Client: The target is an RNA polymerase sigma factor from Chloroflexota.

Target sequence: MDEAKAITQLKAGDIGGLQMLVEMYQIDAIQAACLITGDRVIAEDIVQTAFLRAFDKIKGFDETRPFRPWFLRIVINDSIKASSQQSRNVALSDDGDENYAFVLRKLAENIREPESSIEQEELVSEMRQAIIQLSPTQKAAIVMHYFLNLSTVDSASQLNCSPGTIRWHLSVARKRLRNLLAPFK

Starting minibinder sequence: MSFDELDFVLEIIAMLFLAILLDILEDDGDDEEGKEEKRIIKRLIKLLIKFLRRVRRRRRRRR

Consultant: Every structure and binding outcome here is a computed prediction, not a measurement.

Client: The first mutant pairs L6V with L48W. Binder L6 has no stable contact, and L48 touches target M127. Is the binder likely to get stickier?

Consultant: No, likely less sticky, so the start remains the current lead. V6 reaches target F102 and K106, and W48 adds L107, but binder L10 and D27 lose contacts. Neither substitution can be blamed alone.

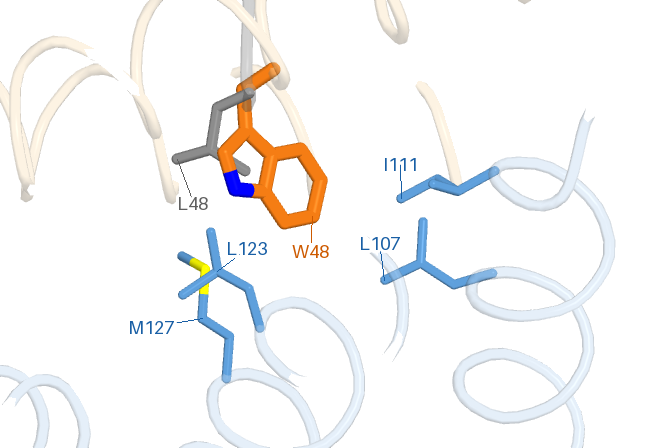
L48W beside target L107, I111, L123 and M127, with the old side chain gray, the new orange and target residues blue. Dashes in these pictures mark polar contacts in a single prediction; the text counts only contacts that most of the models share.

Client: Binder F8 lies against target I30, Q31, C34 and R40, and F17 against M127 and L177. How do F8Y and F17I together affect complex formation?

Consultant: It is predicted to be about the same, so neither is kept. The binder shifts, Y8 retains only target C34 and R40, and I17 trades L177 for I131.

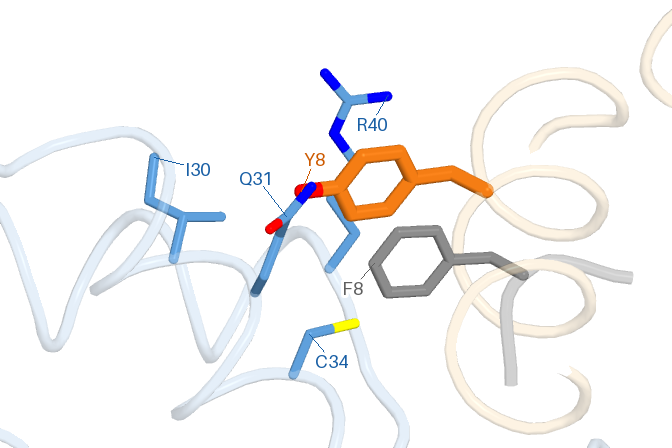
F8Y beside target I30, Q31, C34 and R40.

Client: L10, in the binder's first helix, touches target V124. Which direction does binding move with L10F?

Consultant: Downward, in the prediction. F10 finds no lasting partner, perhaps because the rigid ring fits poorly where leucine sits.

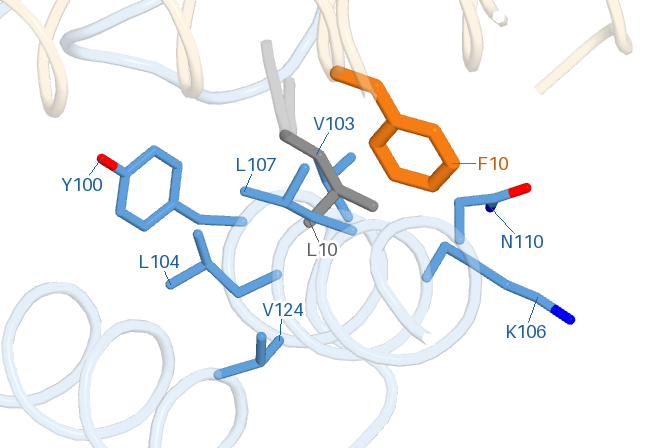
L10F with nearby target residues, including L107 and V124.

Client: Is the smaller L10V, at that same contact with target V124, likely to make the binder stickier?

Consultant: No, likely less sticky. The binder repositions, V10 meets target V103 and L107, and binder I13 leaves M127 and R128. Leucine's reach and shape seem to suit this spot better than either replacement.

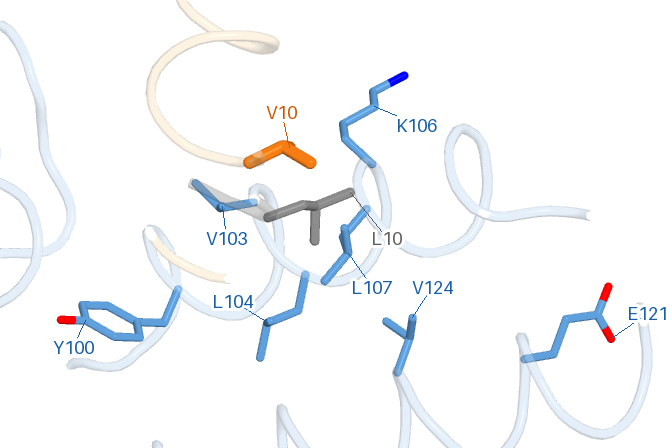
L10V with nearby target residues, including V103, L107 and V124.

Client: Binder I12 nestles among target Q31, C34, L35 and F147. What does I12F do to complex formation?

Consultant: It is predicted to be strongly disfavoured. F12 loses target C34, and the binder moves, bringing its E5 near the similarly charged target E44. The ring is probably too bulky for this pocket.

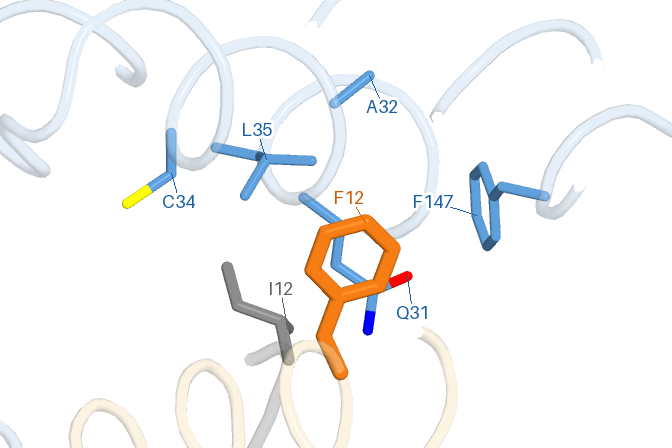
I12F among target Q31, A32, C34, L35 and F147.

Client: Next door, binder I13 touches target L35, M127, R128 and I131. Where does binding go with I12L plus I13Q?

Consultant: Predicted binding rises, making this the current lead. L12 keeps isoleucine's partners, Q13 retains only target I131, and binder V9 gains C34 and G38. Leucine may fit more comfortably, or glutamine may suit the partly polar surroundings; their effects cannot be separated.

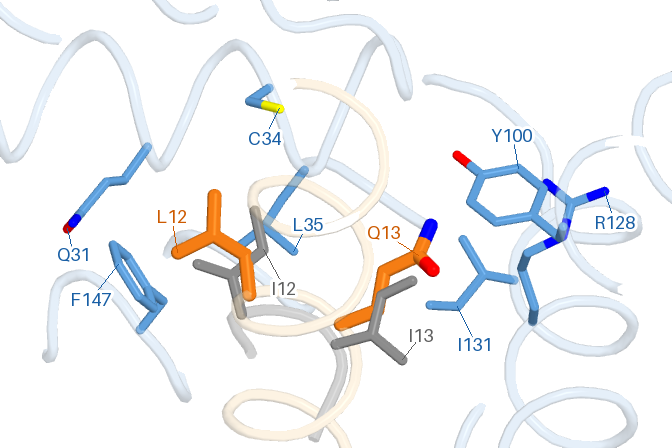
I12L and I13Q with target Q31, C34, L35, Y100, R128, I131 and F147.

Client: Binder F17 now contacts target M127, A130, I131 and L177. Is F17I alone likely to make it stickier?

Consultant: Yes, likely stickier, and it joins the current lead. I17 sits against target M127, R128, I131 and L177, while binder Q13 gains a hydrogen bond to R128. The smaller side chain may let the helix settle. It brings no gain alongside F8Y in the starting design, so context apparently matters.

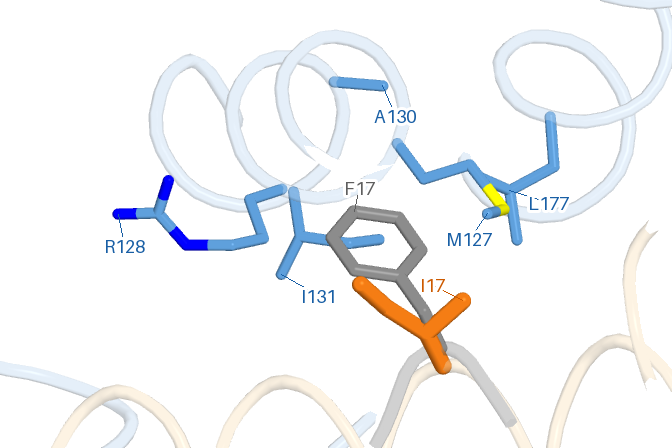
F17I among target M127, R128, A130, I131 and L177.

Client: How does I17Y, in that largely hydrophobic patch, affect complex formation?

Consultant: It is predicted to be disfavoured. Y17 hydrogen-bonds to the backbone of target M127 but gives up R128 and L177. The new bond apparently cannot replace isoleucine's snug fit.

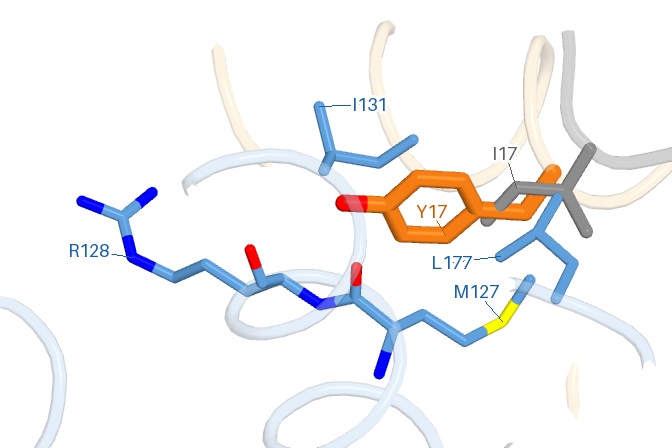
I17Y among target M127, R128, I131 and L177.

Client: Binder D27, at the end of the first helix, only grazes target R178. Which way does binding move with D27R?

Consultant: Upward, by prediction, so the current lead takes R27. It lies against target R174, and binder R58 gains a hydrogen bond to the backbone of target I111. Neighbouring arginines should repel, so the local contacts don't readily explain the gain.

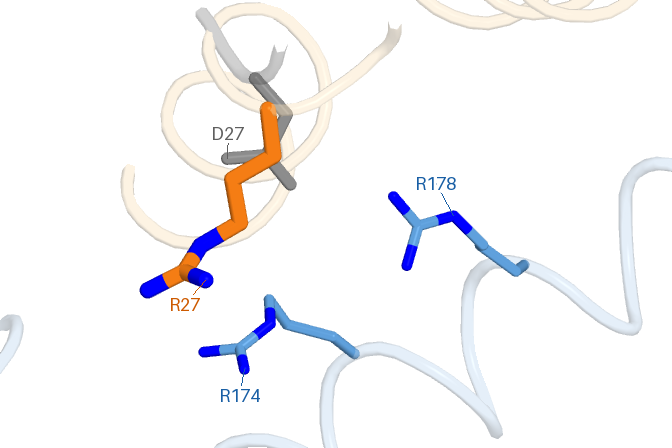
D27R beside target R174 and R178.

Client: Binder F8 now touches target I30, C34 and R40. Is F8Y by itself likely to add stickiness?

Consultant: No, likely unchanged, so F8 stays. Y8 holds target C34 and R40 but loses I30, and the hydroxyl seems to offer nothing.

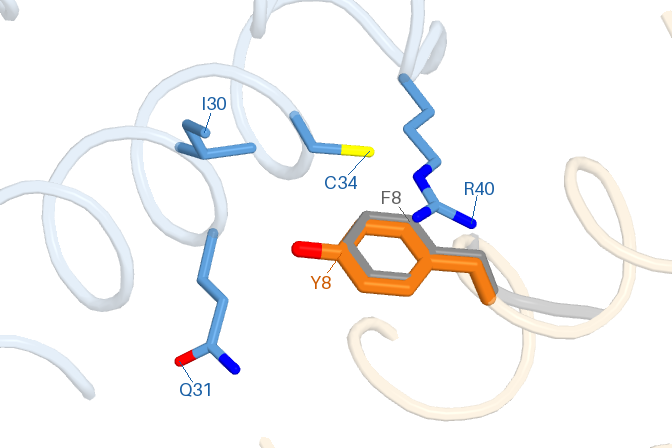
F8Y beside target I30, Q31, C34 and R40.

Client: L47, in the binder's second helix, rests on target Q120, L123 and V124. What is the outlook for complex formation with L47I?

Consultant: It is predicted to be essentially unaffected, so L47 stays. I47 keeps only target Q120, but binder L48, F51 and R54 gain contacts that may compensate.

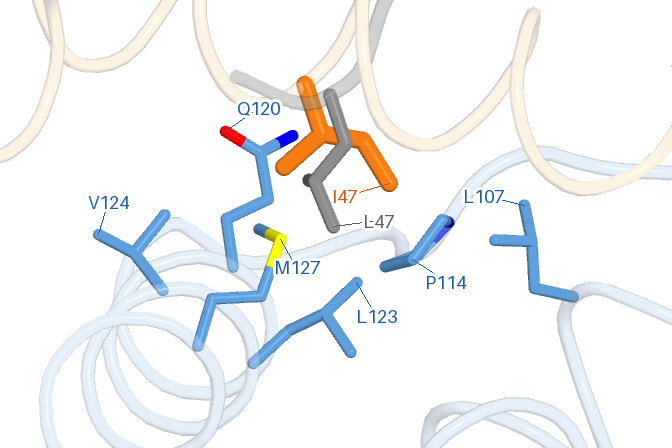
L47I with nearby target residues, including Q120, L123 and V124.

Client: Binder loop residue D28 forms a salt bridge with target R178. Where does D28A take binding?

Consultant: Nowhere; predicted binding stays flat, and D28 is retained. Alanine loses the bridge, which suggests that this charge pair contributes little.

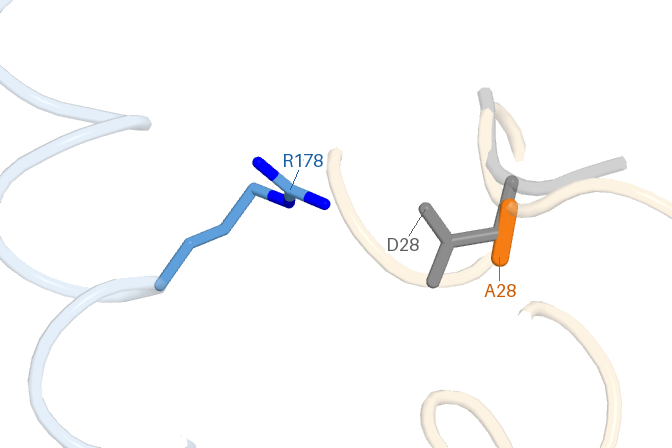
D28A beside target R178.

Client: E36, in the binder's second helix, just brushes target F184. Is E36R likely to make it stickier?

Consultant: No, likely unchanged, and it is not kept. Arginine makes the same glancing contact, so charge probably matters little here.

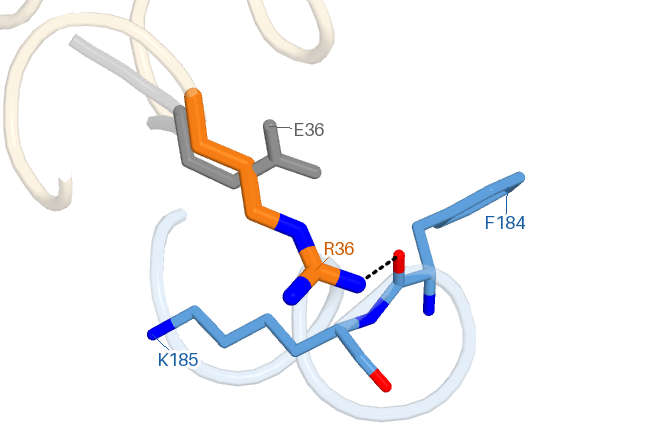
E36R beside target F184 and K185.

Client: Binder R43 skims target F184, while L44 leans on L123 and M127. How do R43E and L44K affect complex formation?

Consultant: It is predicted to be disfavoured. E43 has no stable partner, K44 forms a salt bridge with target E126, and the binder shifts, breaking its Q13 hydrogen bond to R128. Losing leucine's hydrophobic contact is a plausible cause, though either substitution could be responsible.

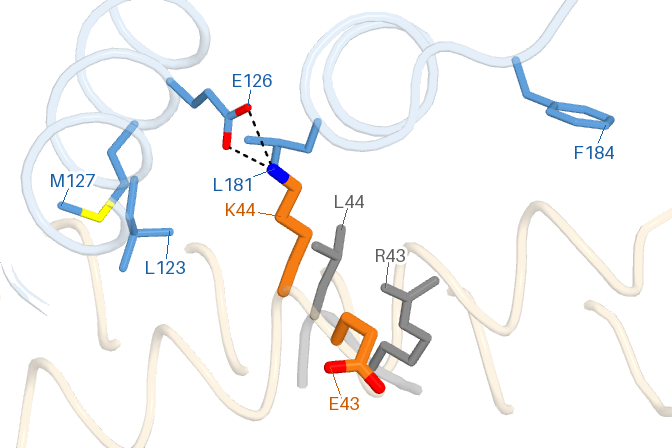
R43E and L44K with target L123, E126, M127, L181 and F184.

Client: Which direction does binding move when F8Y and L47I are combined, altering the contacts around target C34 and L123?

Consultant: It is expected to stay level, so the current lead stands. Y8 again loses target I30, while I47 touches P114 and Q120. These individually neutral substitutions show no benefit together.

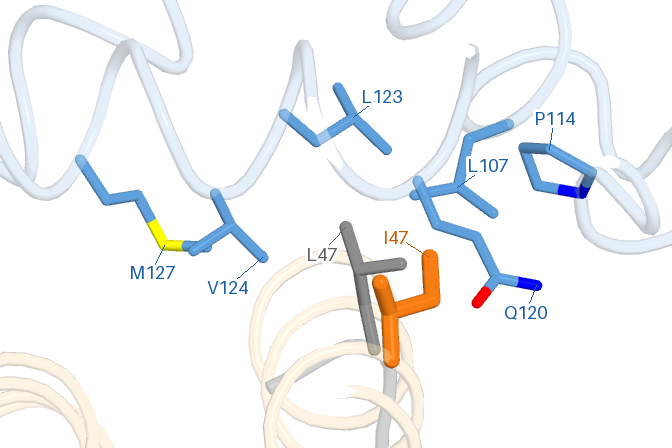
L47I with nearby target residues, including P114, Q120, L123 and V124.

Client: A14, in the binder's first helix, has no regular target partner. Is A14L likely to add stickiness?

Consultant: No, likely unchanged, so alanine stays. L14 scarcely reaches target V124, probably burying too little surface to help.

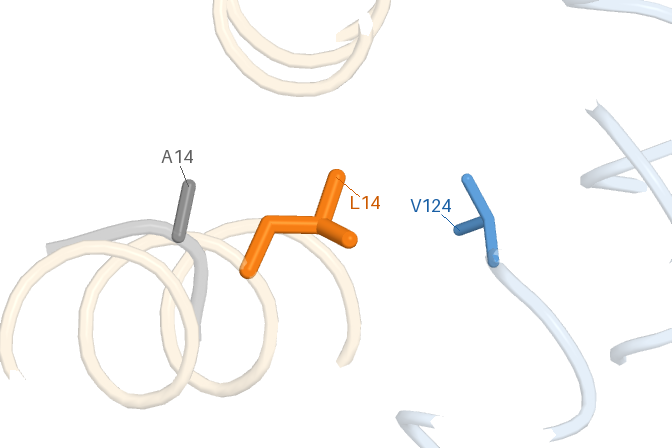
A14L beside target V124.

Client: K46, in the binder's second helix, also lacks a stable contact. What does K46R mean for complex formation?

Consultant: No real change is predicted, and it is not adopted. Arginine preserves the charge and likewise stays clear of the target.

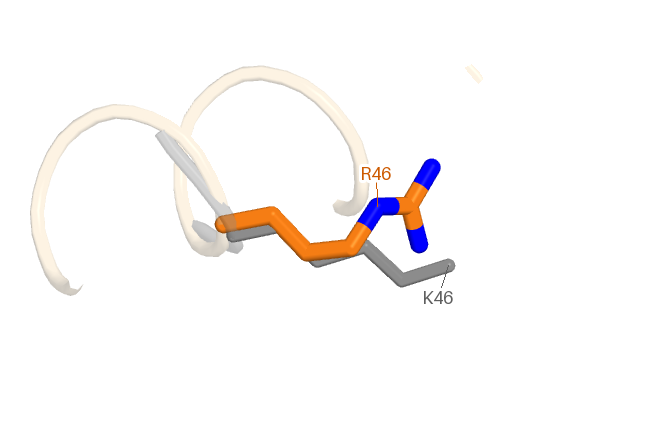
K46R, with no target residue close enough to draw.

Client: Binder D23 rests against target Y146, hydrogen-bonds to it and forms a salt bridge with R174. Which way does binding move with D23Y?

Consultant: Sharply downward, in the prediction. The binder cannot be placed reliably, so its new contacts are unknown. Tyrosine removes the negative charge and adds bulk, probably disrupting a polar anchor.

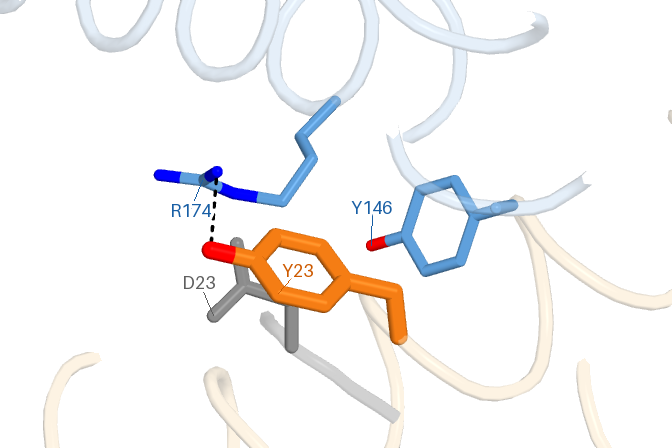
D23Y beside target Y146 and R174.

Client: Which design comes out best overall?

Consultant: The one carrying I12L, I13Q, F17I and D27R. It is predicted to bind far better than the start, with a confidently modelled interface.

Final sequence: MSFDELDFVLELQAMLILAILLDILERDGDDEEGKEEKRIIKRLIKLLIKFLRRVRRRRRRRR

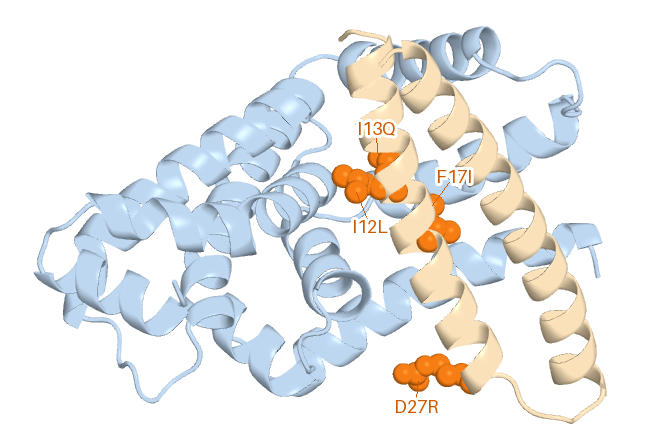
The final complex, with the target pale blue, the binder pale orange and side chains that differ from the start as orange spheres.

Client: What does this target want from a binder?

Consultant: The predictions favour a first helix with medium-sized aliphatic side chains: L10 by target R128, L12 against C34, L35 and F147, and I17 against M127, I131 and L177. Binder F8, L16 and I20 extend that hydrophobic face, while I40, I41, L44 and L47 support it from the second helix.

Among polar positions, they favour a small acidic residue at binder 23, pairing with target Y146 and R174. Arginine is preferred to aspartate at 27, for unclear reasons. Binder Q13 hydrogen-bonds to target R128, though its separate value is untested.

They argue against aromatic rings at binder 10, 12, 17 and 23, valine at 10, and the pairs L6V with L48W and R43E with L44K. The substitutions tried at 8, 14, 28, 36, 46 and 47 make little predicted difference.